# Side-chain requirements at an antibody interface with a DUF370 protein

The target was a DUF370 domain-containing protein from Clostridia, possibly a single domain of the full protein. The site comprised a largely nonpolar surface of helices and strands, together with neighbouring loops and several charged side chains.

Target sequence: MYLHLGAETVVRTDSIVAVCDLDNASSSHITREALRAAEKAGKVVNVADDLPKSFVVCREDGKTRIYLSQLNTATLLKRAENISFD

Starting antibody Fv: VH: QVQLQESGPGLVKPSQTLSLTCSFSGFSNSLNALYAGWIRQPSGKGLEWLAHILTPRYKAYNPSLKSRLTISKDTSKNQVSLKITSVTAADTAVYFCAHLDIFIQYFDYWGQGTLVTVSS VL: DIQMTQSTSSLSASVGDRVTITCRASQSISKNVNWYQQKPGKAVKLLIYYASTLQSGVPSRFSGSGSGTDYTLTISSLQQEDFATYFCQQAYDDPLTFGQGTKLEIK

This is the structural model for those sequences.
Amino acid sequence: MYLHLGAETVVRTDSIVAVCDLDNASSSHITREALRAAEKAGKVVNVADDLPKSFVVCREDGKTRIYLSQLNTATLLKRAENISFD
Amino acid sequence: QVQLQESGPGLVKPSQTLSLTCSFSGFSNSLNALYAGWIRQPSGKGLEWLAHILTPRYKAYNPSLKSRLTISKDTSKNQVSLKITSVTAADTAVYFCAHLDIFIQYFDYWGQGTLVTVSS
Amino acid sequence: DIQMTQSTSSLSASVGDRVTITCRASQSISKNVNWYQQKPGKAVKLLIYYASTLQSGVPSRFSGSGSGTDYTLTISSLQQEDFATYFCQQAYDDPLTFGQGTKLEIK
Repeated sequence: MYLHLGAETVVRTDSIVAVCDLDNASSSHITREALRAAEKAGKVVNVADDLPKSFVVCREDGKTRIYLSQLNTATLLKRAENISFD
Repeated sequence: QVQLQESGPGLVKPSQTLSLTCSFSGFSNSLNALYAGWIRQPSGKGLEWLAHILTPRYKAYNPSLKSRLTISKDTSKNQVSLKITSVTAADTAVYFCAHLDIFIQYFDYWGQGTLVTVSS
Repeated sequence: DIQMTQSTSSLSASVGDRVTITCRASQSISKNVNWYQQKPGKAVKLLIYYASTLQSGVPSRFSGSGSGTDYTLTISSLQQEDFATYFCQQAYDDPLTFGQGTKLEIK
């Protein structure tokens, strides 16, 4: 099962650890610091060139990848729910 | 503020199953998910990672112990649990639970540890 | 699996000394190393993550460096409260693994 994150990027649904919103001020100072550290560590993948609305944390073969998506969390969660019916 | 508390039996007989529970409190909304690992330390020895759980589908186990380990979590109770089957004296250790950062994979908050002794 | 080796099991030093603790990975880990402090009767404390980033609340006398397979934790001027056991841990790949620890003792 795969979740489409935008553009040509898909991830396995069983690799998804968290789907978090970047648009809301709900992001804590700790979360923003951790995301900046992950970006410096080369763990961040931009799905497209536009300003992202969400990030998706994945564990792939024991390694962490964080995808910055232009889709909001509601859209991503809706897509994840619909995959299992086909 | 995040706090972790281990709960365990103290004394377990050889061949039995050791069951441990970690209770979480005080975590923030954006990081309320129970991302946790178990680490043990035999007396006078180093730290040994046992397992961690990120989601019900993503669990990782120490390969040398994998067949004996089961990690699970119950988000309604804010608990992460570890079972170790067929215990021996080599499983005598202090057992820690710790919160695992999902970005860099560090353990930022640790419980105080609970001693488990395997003895007849 | 990635082995982490702390070749020095104990190290003696005096207050005010500069202390360096080393850790070697069995393969390149691209700075994915974390450092911890353990004192008897106390919870383990994260000091440094991603080789060199200081955890909030950790004194600035602690620093980390390294790349590839070789990593160090440095205490620039040792204080009485720094006598403890120090562990490195790799975060490059599962299974997560720790070094054996280096006990820092009063000379």

Residues were numbered sequentially along each chain, not by an antibody scheme. Each design introduced one edit into the template, meaning the best design up to that point, and was compared with it. All structures and effects were computed, and none was measured experimentally.

## CDR-H2 and CDR-L2

The first edit, VH T55Q, replaced a threonine that rested against target Val17. In this variant, predicted recognition of the target was poorer. No reliable pose was obtained, although the longer glutamine may have fitted less easily beside the valine.

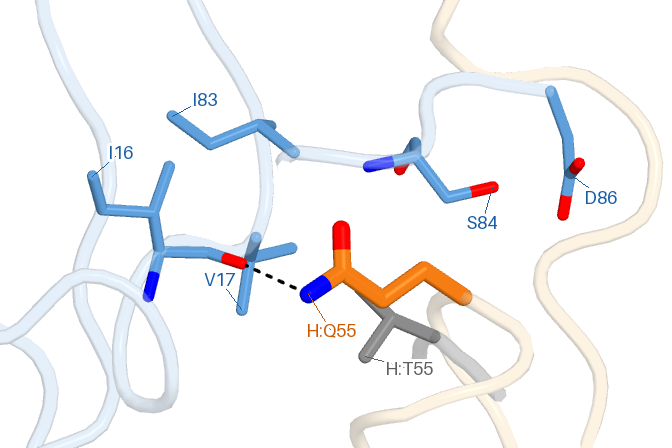
VH T55Q near target Ile16, Val17, Ile83 and Ser84, with the old side chain in gray, the new one in orange and target residues in blue. These views use one predicted model apiece and draw its polar contacts as dashes; the discussion ignores those that don't recur across predictions.

VH L54E altered a leucine that packed against target Val17 and Arg59. The variant showed poorer predicted binding. Its placement was uncertain, but any attraction between glutamate and the arginine seemingly failed to repay the loss of nonpolar packing.

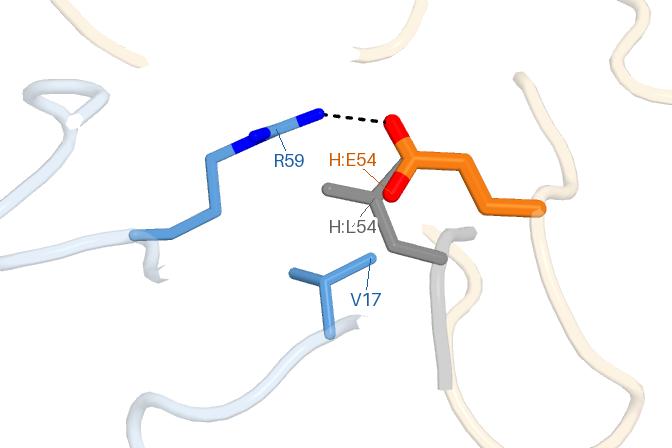
VH L54E beside target Val17 and Arg59.

VL Y50R exchanged a tyrosine lying on the helical target residues Lys40 and Ala41. Carrying this edit, the modelled complex appeared less stable than that of the template. The new contacts could not be assigned; loss of the ring and repulsion from Lys40 were both plausible causes.

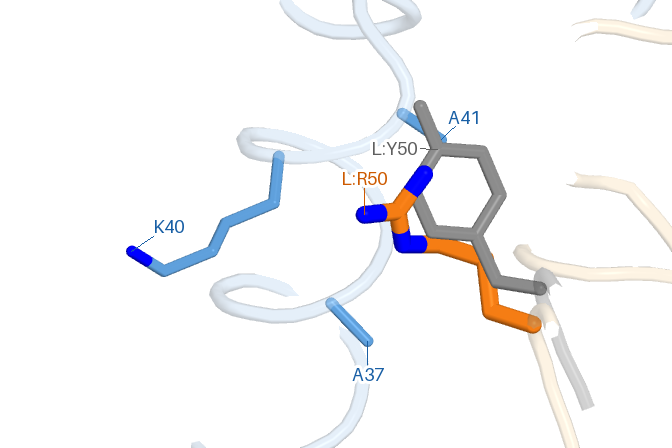
VL Y50R with target Ala37, Lys40 and Ala41.

## The VH loops across the helical and strand surfaces

In CDR-H3, VH I104L changed an isoleucine that touched target Ala37 and Ala38. Its effect was to boost predicted binding greatly. Leucine packed against target Ala37 and Lys43, while VH Phe103 lost its backbone hydrogen bond to that lysine. Moving the side-chain branch away from the backbone probably allowed a better fit against the helix. This design became the template.

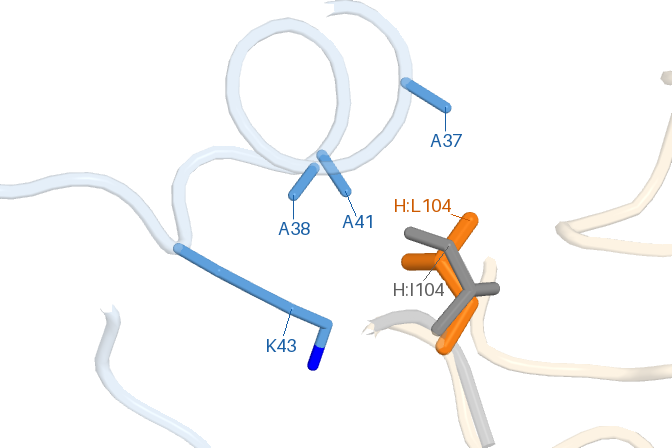
VH I104L among target Ala37, Ala38, Ala41 and Lys43.

VH Y35T concerned a CDR-H1 tyrosine in contact with target Val17. Relative to the template, computed affinity was lowered. Threonine, presumably too short to reach the valine, made no persistent contact, and a hydrogen bond between VH Gln105 and target Arg59 also disappeared.

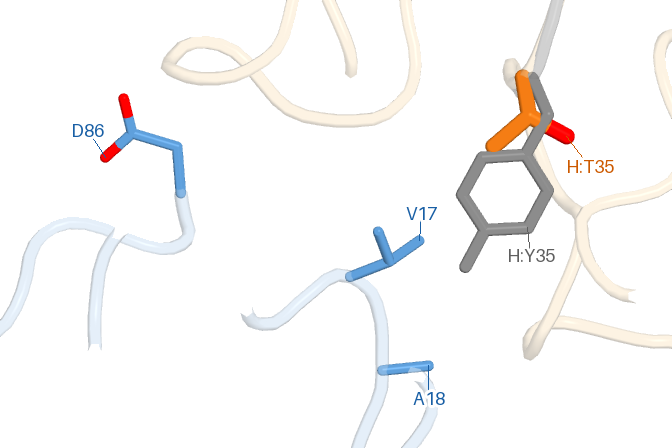
VH Y35T with target Val17, Ala18 and Asp86.

VH L54E was then applied to the template containing VH Leu104, again replacing the leucine on target Val17 and Arg59. The variant was expected to bind far more weakly than the template. No dependable pose emerged, and the likely difficulty was the cost of placing a charge against the nonpolar valine.

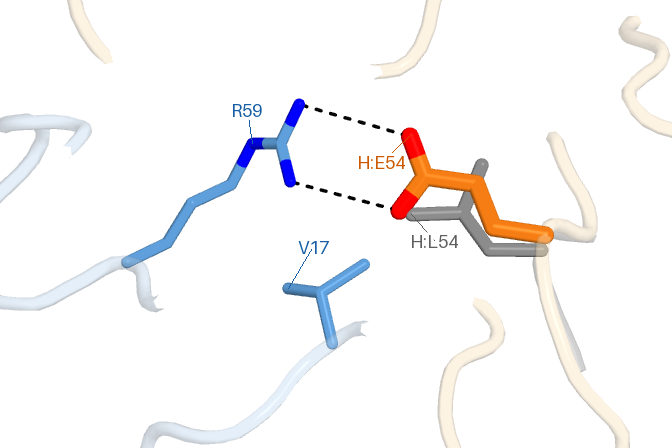
VH L54E near target Val17 and Arg59, with the template laid onto the new pose.

VH S30Y substituted a CDR-H1 serine that had no consistent contact with the target. In this variant, modelled recognition was poorer. The tyrosine did reach target Ile30, so the contacts alone did not explain the result.

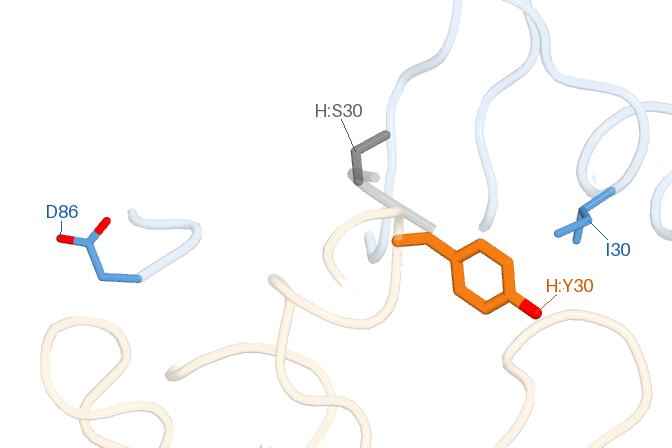
VH S30Y with target Ile30 and Asp86.

## CDR-H3 and CDR-L3 around target residues 59 to 64

VH Q105T replaced a glutamine that lay against target Arg59 and hydrogen-bonded to both it and Thr64. The variant showed better predicted binding and was adopted as the template. Threonine retained only the hydrogen bond to Arg59. A shorter side chain may have supplied that bond while giving up less conformational freedom.

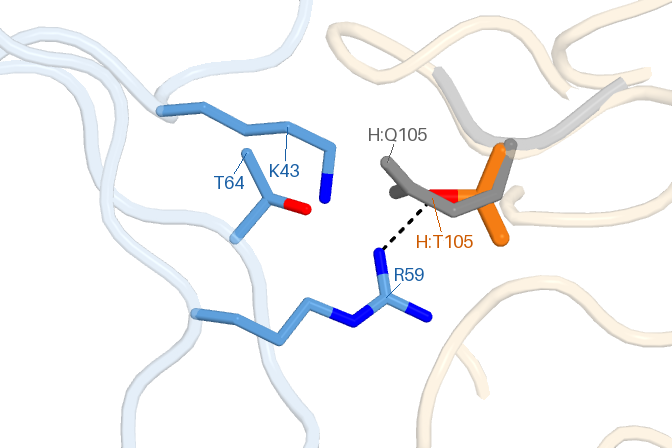
VH Q105T with target Lys43, Arg59 and Thr64.

VL D93I changed an aspartate that packed against target Lys63 and formed a salt bridge with it. With this edit, the complex was predicted to be more stable than that of the template. Isoleucine lay against target Gly62 and Lys63, and VL Tyr92 gained a hydrogen bond to the lysine. These interactions apparently outweighed the salt bridge, a type of contact that often contributes little when exposed to water. The edit was carried forward with VH I104L and Q105T.

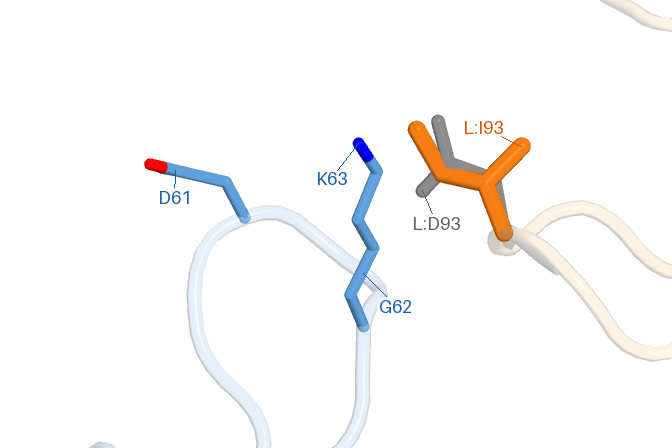
VL D93I beside target Asp61, Gly62 and Lys63.

## The helical contact of CDR-H1 and the loop contact of CDR-L3

VH L31E altered a leucine resting on target Ile30 and Thr31. The edit essentially left predicted binding as it was, and it was not retained. Glutamate held no stable contact, which suggested that the leucine's packing had contributed little.

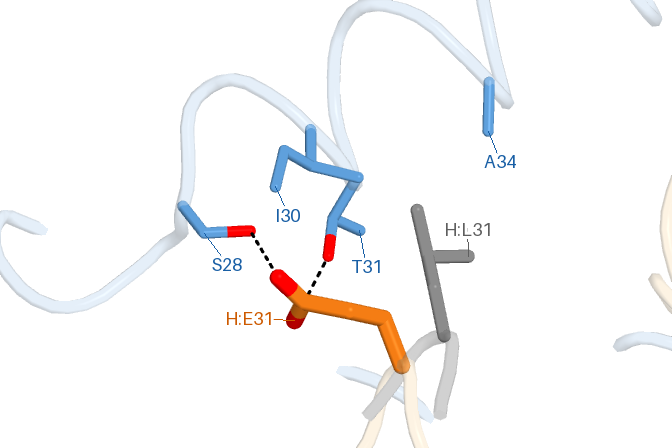
VH L31E with target Ser28, Ile30, Thr31 and Ala34.

VL D94E lengthened an aspartate that formed a salt bridge with target Arg59 and met Gly62 through packing and a hydrogen bond between backbones. Computed affinity was neither appreciably raised nor lowered, and the template stood. Glutamate preserved all these interactions, so the position appeared to accept either acidic side chain.

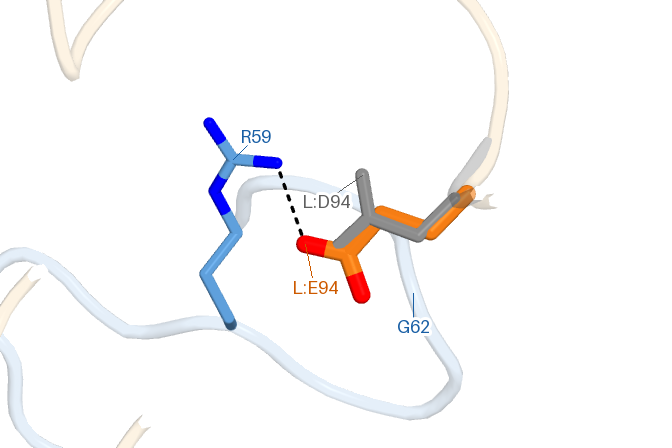
VL D94E beside target Arg59 and Gly62.

VL D94G removed the side chain of the same aspartate, the partner of target Arg59 and Gly62. Binding was expected to be far weaker than that of the template. The antibody could not be positioned with confidence. Glycine cannot form the salt bridge, and its flexibility may also have loosened the backbone pairing with Gly62.

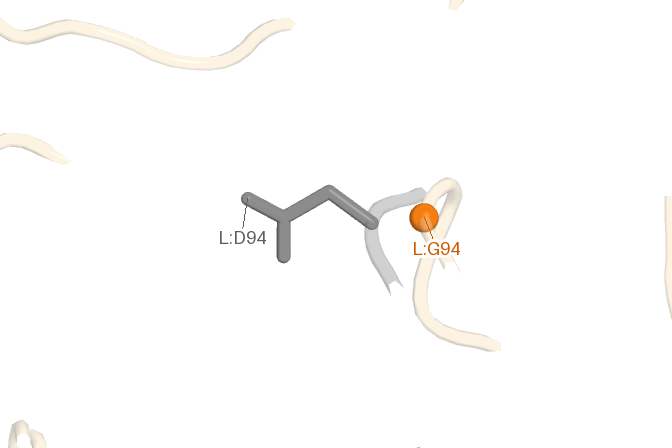
VL D94G with the template laid onto the new pose and no target residue drawn.

## The packing positions of CDR-H2 and CDR-H3

VH Y58N exchanged a tyrosine that leaned on target Arg59. In this variant, predicted recognition remained about the same, and the template was kept. Asparagine still touched the arginine and added hydrogen bonds to the target backbone at Asp14 and Arg59. These polar contacts may have compensated for the missing ring.

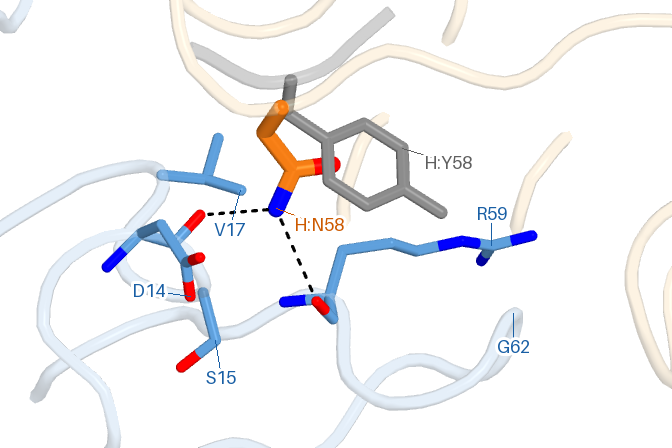
VH Y58N with target Asp14, Ser15, Val17, Arg59 and Gly62.

VH L104M replaced the leucine lying against target Ala37 and Lys43. The variant showed essentially unchanged binding in the prediction and was not carried forward. Methionine settled against target Ala38, Ala41 and Lys43. Like leucine, it is nonpolar and unbranched at the β-carbon, which probably mattered more than the particular alanines it reached.

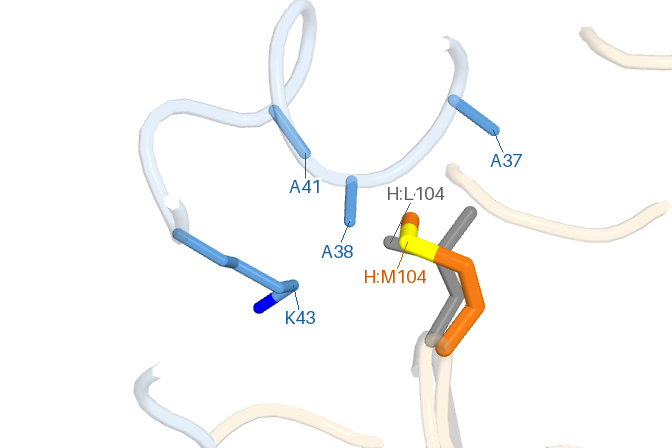
VH L104M among target Ala37, Ala38, Ala41 and Lys43.

VH L104N put a polar residue of similar shape in place of that leucine on target Ala37 and Lys43. Carrying this edit, the modelled complex appeared far less stable than that of the template. Asparagine hydrogen-bonded to the backbone of target Ala34. VH Phe103 lost contact with target Ala38, gained contact with Thr31 and recovered its backbone hydrogen bond to Lys43, while VH Leu31 reached target Cys20. The added contacts seemingly could not replace nonpolar packing on the alanine-rich helix.

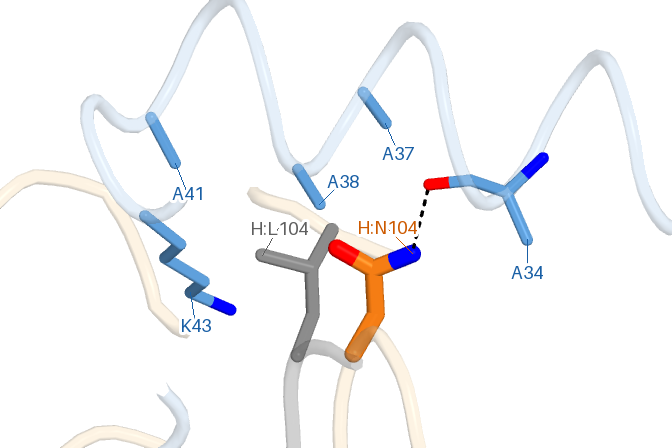
VH L104N with target Ala34, Ala37, Ala38, Ala41 and Lys43.

VH L54A shortened the leucine that contacted target Val17 and Arg59. Its effect was to reduce predicted binding. Alanine only grazed the valine, and the antibody shifted: VH Tyr35 and Thr55 left target Val17, and VH Arg57 left target Asp14. In the new pose, VH Tyr58 touched Val17 and hydrogen-bonded to Arg59, while VH Phe103 gained a backbone hydrogen bond to target Thr64. Together with the glutamate designs, this suggested that VH position 54 needed nonpolar bulk to seat the surrounding loops.

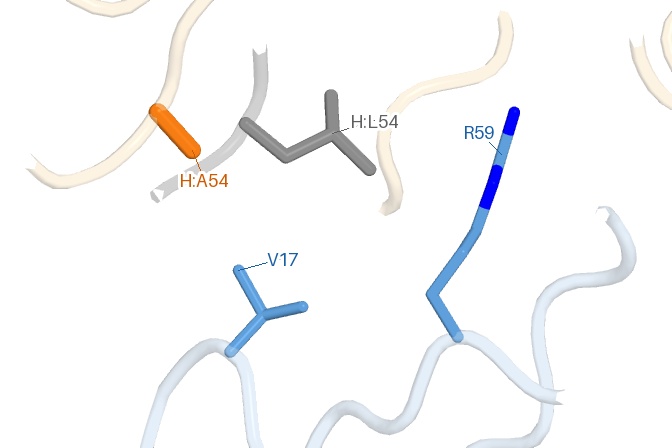
VH L54A beside target Val17 and Arg59.

## The interface as a whole

The best design combined VH I104L, VH Q105T and VL D93I. Its interface was modelled with confidence, and it was predicted to bind far better than the starting Fv.

Final sequence: VH: QVQLQESGPGLVKPSQTLSLTCSFSGFSNSLNALYAGWIRQPSGKGLEWLAHILTPRYKAYNPSLKSRLTISKDTSKNQVSLKITSVTAADTAVYFCAHLDIFLTYFDYWGQGTLVTVSS VL: DIQMTQSTSSLSASVGDRVTITCRASQSISKNVNWYQQKPGKAVKLLIYYASTLQSGVPSRFSGSGSGTDYTLTISSLQQEDFATYFCQQAYIDPLTFGQGTKLEIK

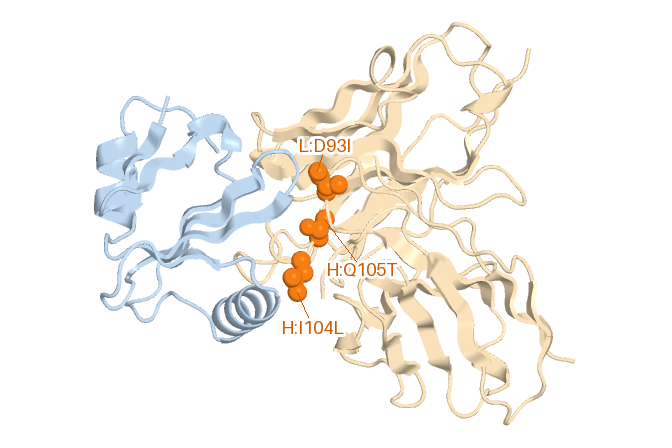
The whole final complex, with the target in pale blue, the antibody in pale orange and side chains that differ from the start as orange spheres.

The predictions favored a nonpolar centre supplied by CDR-H3. At VH position 104, leucine or methionine suited the target helix much better than β-branched isoleucine or polar asparagine. Beside it, VH Phe103 contacted target Ala34, Leu35, Ala38, Phe55, Val57 and Ile66, and VH Ile102 contacted Val17 and Val57, although neither antibody position was tested by an edit. Around target Val17, the preferred residues were the aromatic VH Tyr35, the aliphatic VH Leu54 and the compact VH Thr55.

Around this centre, the predictions favored an acidic residue at VL position 94 and a short hydrogen-bonding residue at VH position 105, both directed at target Arg59. Isoleucine was preferred to aspartate at VL position 93, despite the adjacent target Lys63, and tyrosine to arginine at VL position 50. VH positions 31 and 58 tolerated the polar replacements tried. The changes to avoid, according to the predictions, were a charge or a loss of bulk beside target Val17, glutamine at VH position 55, a polar amide at VH position 104, tyrosine at VH position 30 and removal of the acidic side chain at VL position 94.